Researcher: The target is an acylphosphatase from Bacillaceae, a small enzyme that hydrolyses acyl phosphates. Its sequence is: MKRKVHLFVEGHVQGVGFRHFTKNKADEMGISGWAKNLDNGSVEITAQGDESDIENFVTFVKNGASPSSRVDVCHINELEADENSRSVESFKTL

The starting design, a 67-residue minibinder, is: SEEEELRRRAAEEARRLIEELGGDKERPLNAFAGVLRELRGRYSEETLQRVWNVFFRVLERAEREAQ

Where does it sit?

Modeller: Mostly on the target's strands, around His6, Phe8, Glu10, Lys36, Leu38, Glu44 and Val73 to Asn77, and on loop residues Asp39, Asn40 and Leu79. The binder faces them with its second and third helices. All structures and binding outcomes here are computed, not measured. Each step is compared with the working design, the best one so far.

Researcher: Is any binding penalty predicted from p.Leu29Tyr?

Modeller: Yes, a large one. Leu29, in the binder's second helix, packs against the target's Phe8. With tyrosine there is no reliable bound structure, perhaps because the longer, rigid side chain does not fit.

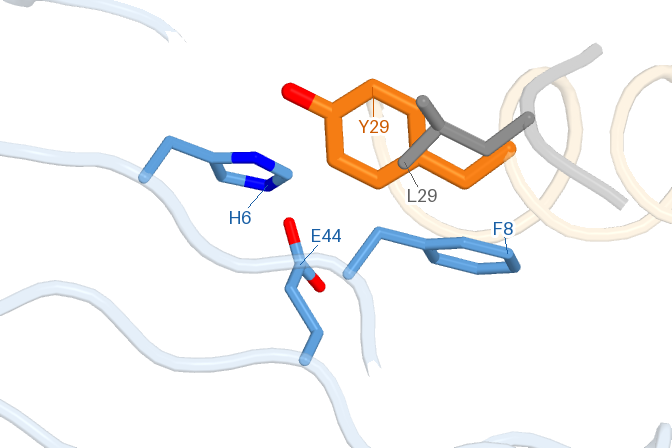
The p.Leu29Tyr site, with the old side chain in gray, the new in orange, and target His6, Phe8 and Glu44 in blue. Only one of the repeated predictions is pictured each time, with dashes for its possible hydrogen bonds; the discussion ignores those that don't recur across predictions.

Researcher: Should I expect p.Glu26Trp/p.Trp52Asn to leave binding intact, or change it?

Modeller: Expect a change, much for the worse. The binder's Glu26, in the second helix, forms a salt bridge with target Lys36, rests on Leu38 and hydrogen-bonds to the backbone of Asp39. Its Trp52, in the third helix, lies against target Phe8 and His75. The variant has no convincing placement, and either mutation could be responsible.

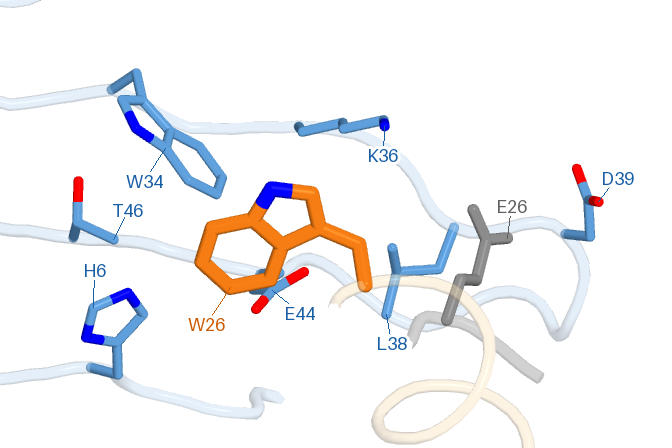
The p.Glu26Trp site with target Lys36, Leu38, Asp39 and Glu44.

Researcher: Could p.Trp52His/p.Phe56Tyr give the binder a tighter hold?

Modeller: No, the predicted hold is far looser, with no dependable pose. Histidine offers less surface than tryptophan to target Phe8 and His75. Tyrosine adds a hydroxyl where the binder's Phe56 meets target His6, Asn77 and Leu79. Their effects cannot be separated.

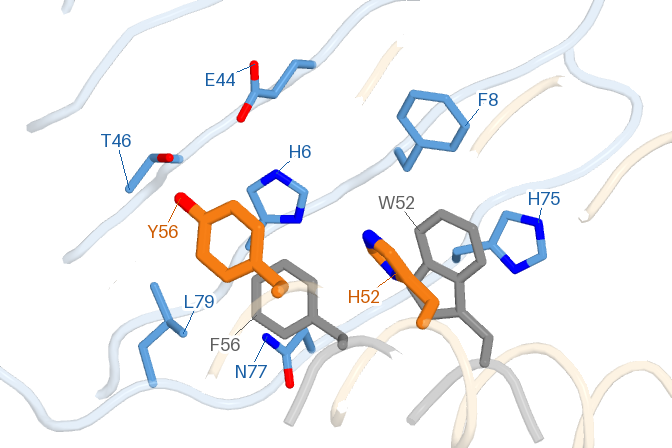
The p.Trp52His/p.Phe56Tyr sites with target His6, Phe8, His75, Asn77 and Leu79.

Researcher: Characterise the effect of p.Ala33Arg on binding.

Modeller: Strongly unfavourable in the prediction. Ala33, in the binder's second helix, sits against target Phe8, and with arginine the binder finds no clear position. The gap probably takes only a small side chain.

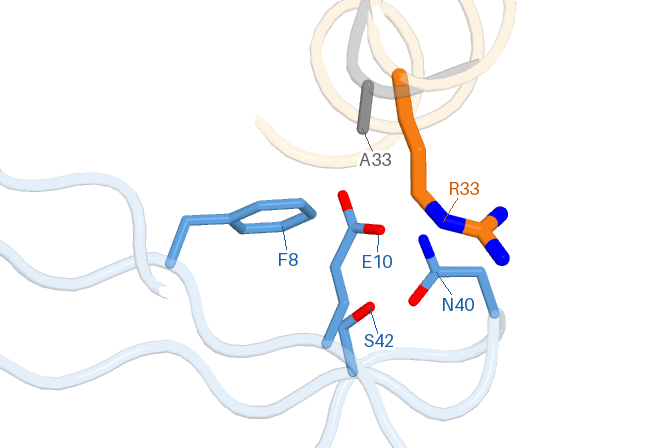
The p.Ala33Arg site with target Phe8, Glu10, Asn40 and Ser42.

Researcher: Up, down or flat: where does p.Glu26Phe send predicted binding?

Modeller: Far down, leaving no trustworthy complex. Phenylalanine might seem suited to the target's Leu38, but its ring can neither pair with Lys36 nor hydrogen-bond to Asp39.

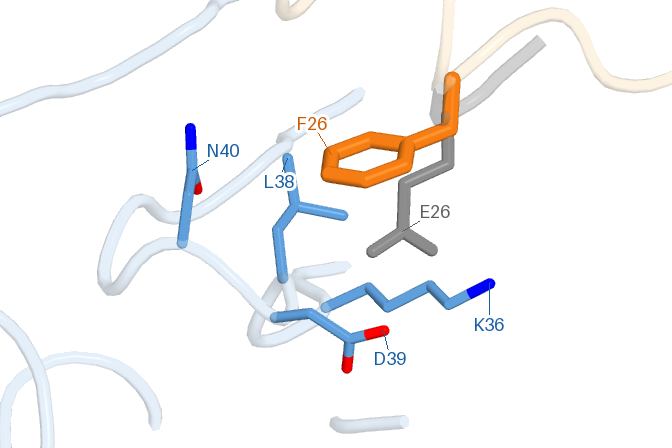
The p.Glu26Phe site with target Lys36, Leu38, Asp39 and Asn40.

Researcher: Is modelled binding enhanced by p.Glu26Asp?

Modeller: No, diminished. Aspartate still touches target Leu38, but loses the Lys36 salt bridge and the Asp39 hydrogen bond, and its charge now lies near the target's negative Glu44. One carbon shorter than glutamate, it seems to lack the reach.

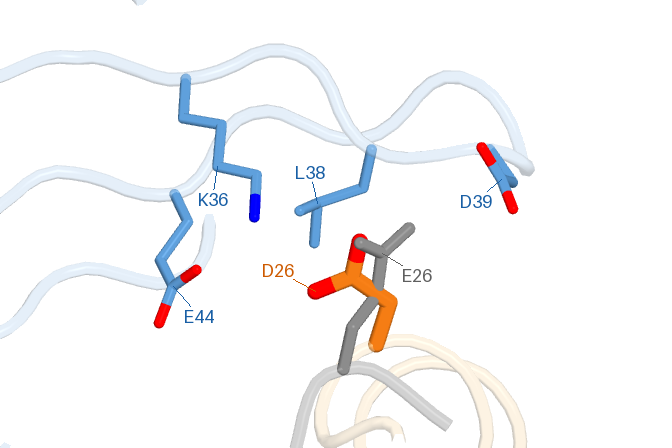
The p.Glu26Asp site with target Lys36, Leu38, Asp39 and Glu44.

Researcher: Does p.Glu26Ile carry a binding penalty?

Modeller: Yes, a heavy one is predicted, and the pose becomes uncertain. Like phenylalanine, isoleucine has no polar tip for target Lys36 or Asp39. Hydrophobic contact with Leu38 is apparently not enough.

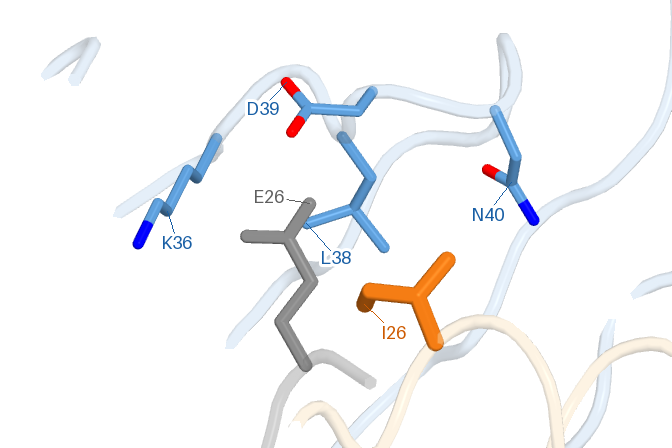
The p.Glu26Ile site with target Lys36, Leu38, Asp39 and Asn40.

Researcher: Should I expect binding to stay intact with p.Trp52Ser?

Modeller: No, expect it to become much worse, with no settled binding mode. Serine is tiny beside the tryptophan that covers target Phe8 and His75. Since it is the only mutation here, that broad ring looks like an anchor.

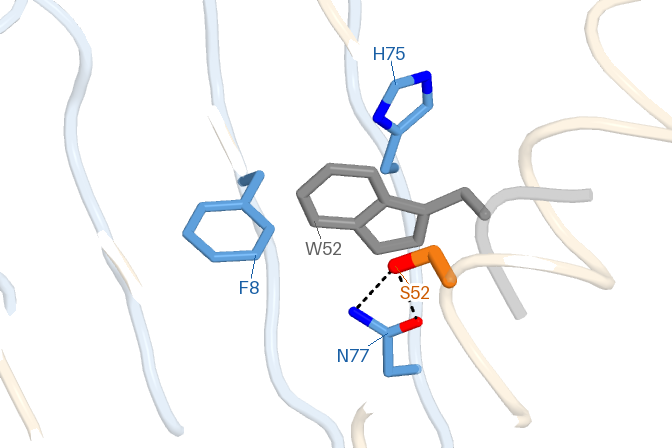
The p.Trp52Ser site with target Phe8, His75 and Asn77.

Researcher: Could p.Asn30Ile tighten the hold on the target?

Modeller: Yes, a tighter hold is predicted. Asn30, in the binder's second helix, touches and hydrogen-bonds to target Asn40. Isoleucine gives up the bond, keeps the contact and also reaches Leu38. Nonpolar packing may be worth more here than a hydrogen bond that water could equally supply. The working design now carries Ile30.

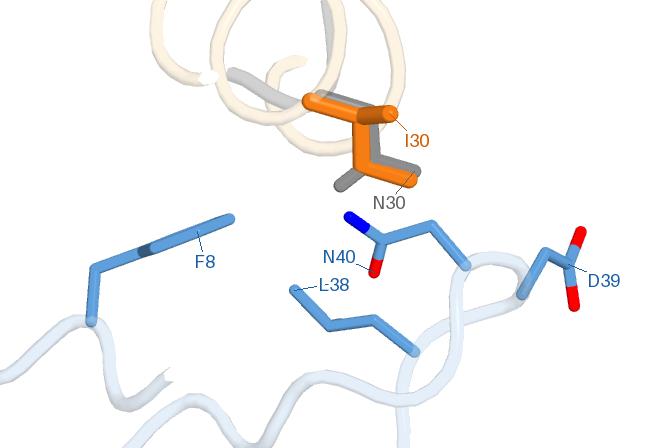
The p.Asn30Ile site with target Phe8, Leu38, Asp39 and Asn40.

Researcher: How would you characterise p.Arg37Leu/p.Arg40Gly?

Modeller: Very unfavourable for predicted binding, and no credible complex emerges. The binder's Arg37 forms a salt bridge with target Glu10, while Arg40, in the loop after the second helix, leans on target Val73. The pair removes both positive charges and probably loosens the loop, but neither mutation is tested alone.

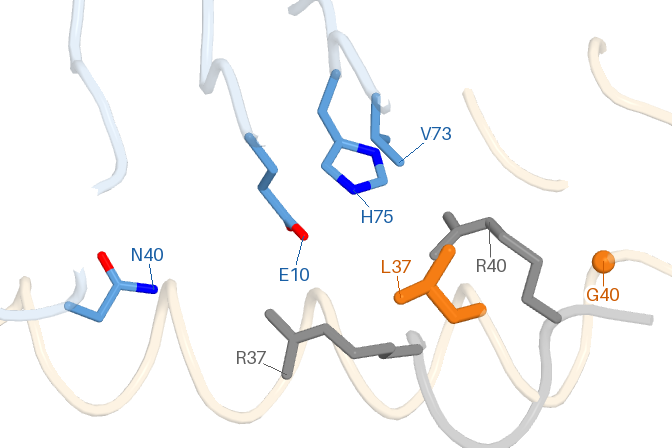
The p.Arg37Leu/p.Arg40Gly sites with target Glu10, Asn40, Val73 and His75.

Researcher: Is binding up, down or flat with p.Leu29Glu/p.Leu36Tyr?

Modeller: Steeply down in the model, with no firm placement. Glutamate puts a negative charge by target Phe8 and near Glu44, which could repel it. Tyrosine adds bulk where the binder's Leu36 only grazes target His75. Either might do the damage.

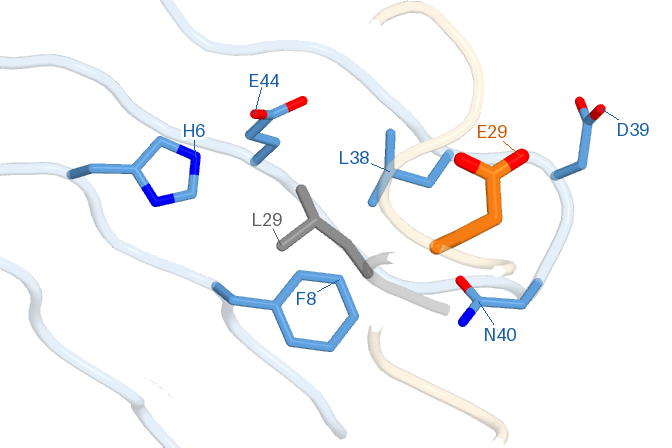
The p.Leu29Glu site with target His6, Phe8, Leu38 and Glu44.

Researcher: Does p.Leu29Gln/p.Gln49Asn enhance binding?

Modeller: Yes, in the prediction it does. The binder's Gln29 keeps the contact with target Phe8 and adds a hydrogen bond to Glu44, which a neutral amide can donate and leucine cannot. In the third helix, Asn49 retains the hydrogen bond to the backbone of target Ile76 but no longer packs against that residue. The new bond is a plausible cause, though the mutations come together. Both join the working design.

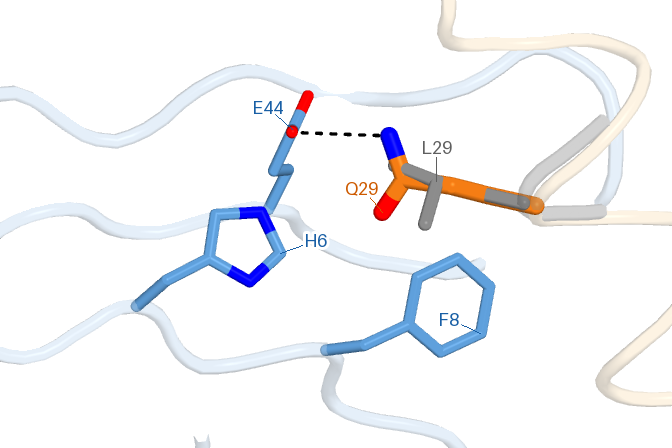
The p.Leu29Gln site with target His6, Phe8 and Glu44.

Researcher: Any binding penalty from p.Glu26Gln/p.Pro28Ile?

Modeller: None; the prediction is a bonus. The binder's Gln26 keeps the contact with target Leu38 and the hydrogen bond to the Asp39 backbone. It loses the Lys36 salt bridge, but no longer holds a negative charge near Asp39. Binder position 28 has no lasting target contact before or after, though replacing proline could alter the helix, so the credit stays unassigned. Both are carried forward.

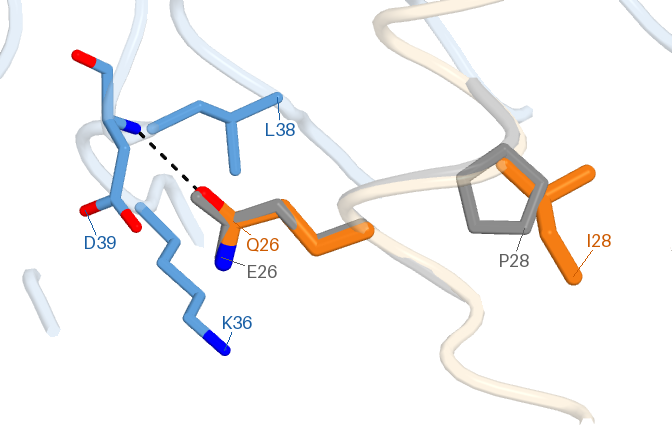
The p.Glu26Gln/p.Pro28Ile sites with target Lys36, Leu38 and Asp39.

Researcher: Should I expect p.Gln26Lys/p.Glu45Asp to change binding?

Modeller: Yes, expect a change for the worse. Lysine touches target Leu38 and Lys36, but drops the Asp39 hydrogen bond and brings two positive charges together. Elsewhere, the binder's Ile30 regains a Leu38 contact that had lapsed, while its Arg40 loses a salt bridge to target Glu10. Binder position 45 stays clear of the target, so lysine is the likelier cause, though unproven.

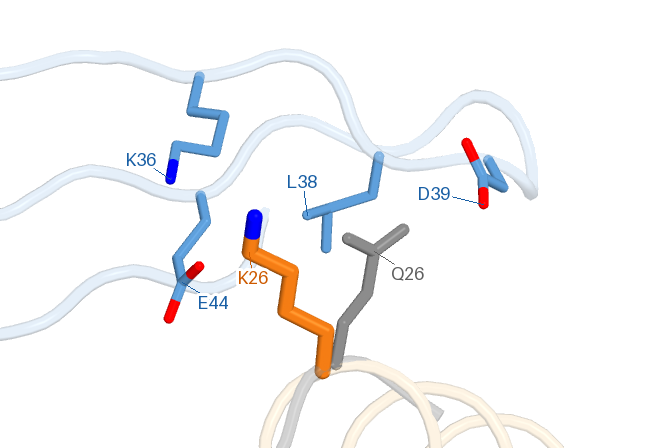
The p.Gln26Lys site with target Lys36, Leu38, Asp39 and Glu44.

Researcher: Might p.Trp52Asp give a tighter hold?

Modeller: No, a far looser one is predicted, without a reliable pose. As with serine, the ring that covers target Phe8 and His75 is gone, and a charge would probably be costly to bury in its place.

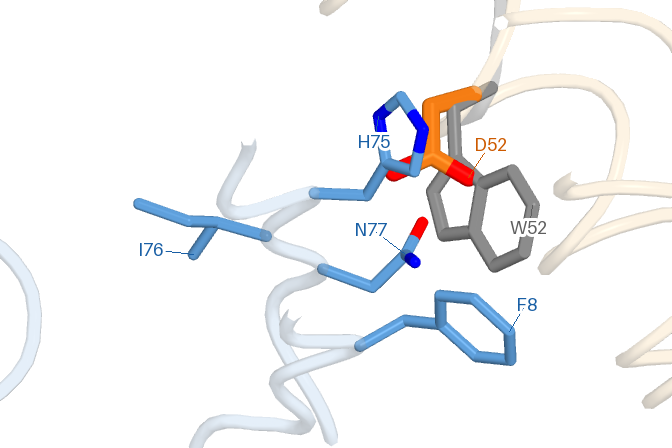
The p.Trp52Asp variant laid onto the earlier design's pose, with target Phe8, His75, Ile76 and Asn77.

Researcher: Characterise what p.Gln29Ile/p.Trp52Leu does to binding.

Modeller: Modelled binding suffers badly, and no convincing complex forms. In the working design, Gln29 now hydrogen-bonds to target His6 as well as Glu44, which isoleucine cannot do. Leucine is hydrophobic, but lacks tryptophan's broad face for target Phe8 and His75. Both losses may contribute.

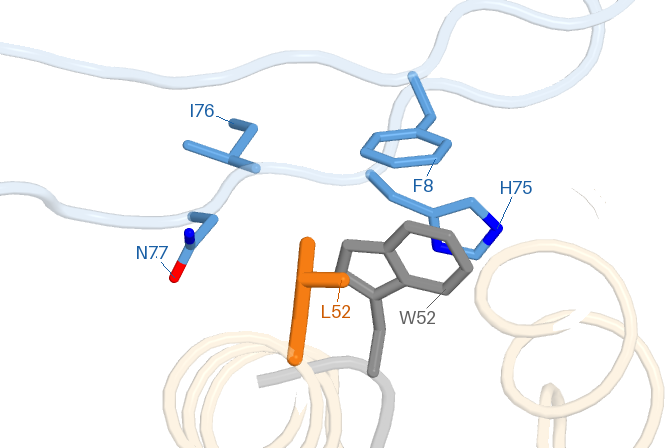
The p.Trp52Leu site with target Phe8, His75, Ile76 and Asn77.

Researcher: Up, down or flat for p.Gln26Leu/p.Leu36Gln?

Modeller: Predicted binding is sharply down. The binder's Leu26 still rests on target Leu38 but cannot hydrogen-bond to Asp39. Its Gln36 makes fuller contact with target His75, while its Gln29 loses the bond to His6. This fits a need for a polar tip at position 26, although Gln36 may share the blame.

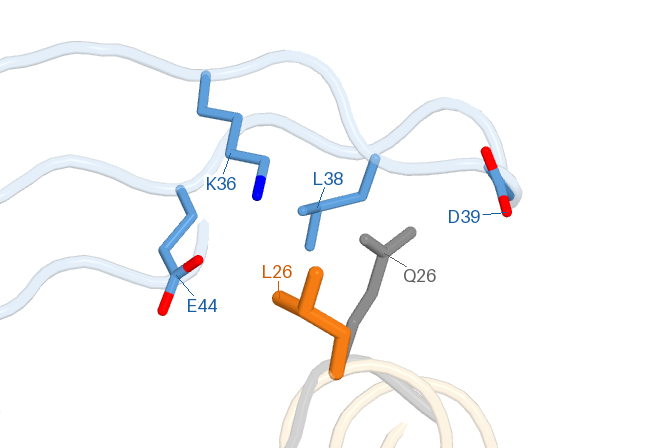
The p.Gln26Leu site with target Lys36, Leu38, Asp39 and Glu44.

Researcher: Is binding enhanced by p.Ala33Phe/p.Asn53His?

Modeller: No, the prediction has it greatly diminished, with the binder's position unresolved. Phenylalanine probably crowds target Phe8, as arginine may at the same spot. The binder's Asn53, in the third helix, only brushes target Ile76 and Asn77, and the effect of histidine there is not isolated.

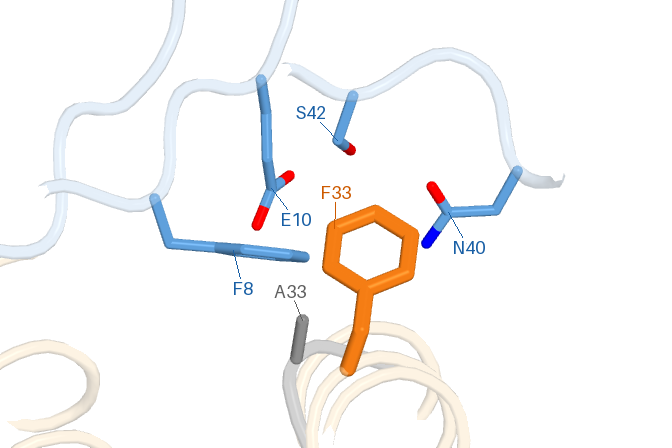
The p.Ala33Phe site with target Phe8, Glu10, Asn40 and Ser42.

Researcher: Which design comes out best overall?

Modeller: The one carrying p.Glu26Gln/p.Pro28Ile/p.Leu29Gln/p.Asn30Ile/p.Gln49Asn. It is predicted to bind far better than the start, with a confidently modelled interface. Its sequence is: SEEEELRRRAAEEARRLIEELGGDKQRIQIAFAGVLRELRGRYSEETLNRVWNVFFRVLERAEREAQ

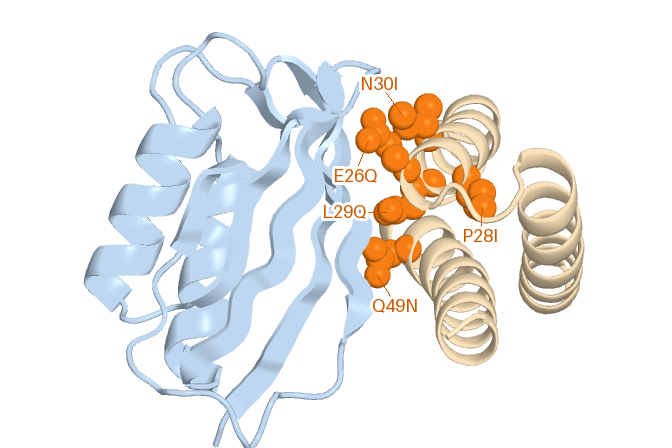
The whole final complex, with the target pale blue, the binder pale orange, and side chains that differ from the start as orange spheres.

Researcher: So what does this target want from a binder?

Modeller: The predictions favour close packing around the target's Phe8, with tryptophan at binder position 52, which also covers His75, and a small alanine at 33. They favour neutral glutamines at 26 and 29, the first reaching target Leu38 and the Asp39 backbone, the second touching Phe8 while hydrogen-bonding to His6 and Glu44. Isoleucine suits position 30, against target Asn40.

The best design also keeps Arg37 and Arg40 paired with target Glu10, Asn49 bonded to the Ile76 backbone, and Phe56 against His6 and Asn77, though none of these positions is changed alone.

The predictions argue against replacing Trp52 with anything smaller, adding bulk at 33, putting tyrosine at 29, or removing both arginines. At 26, they disfavour hydrophobic side chains, the shorter aspartate and probably lysine, all of which give up the hydrogen bond to the target's Asp39.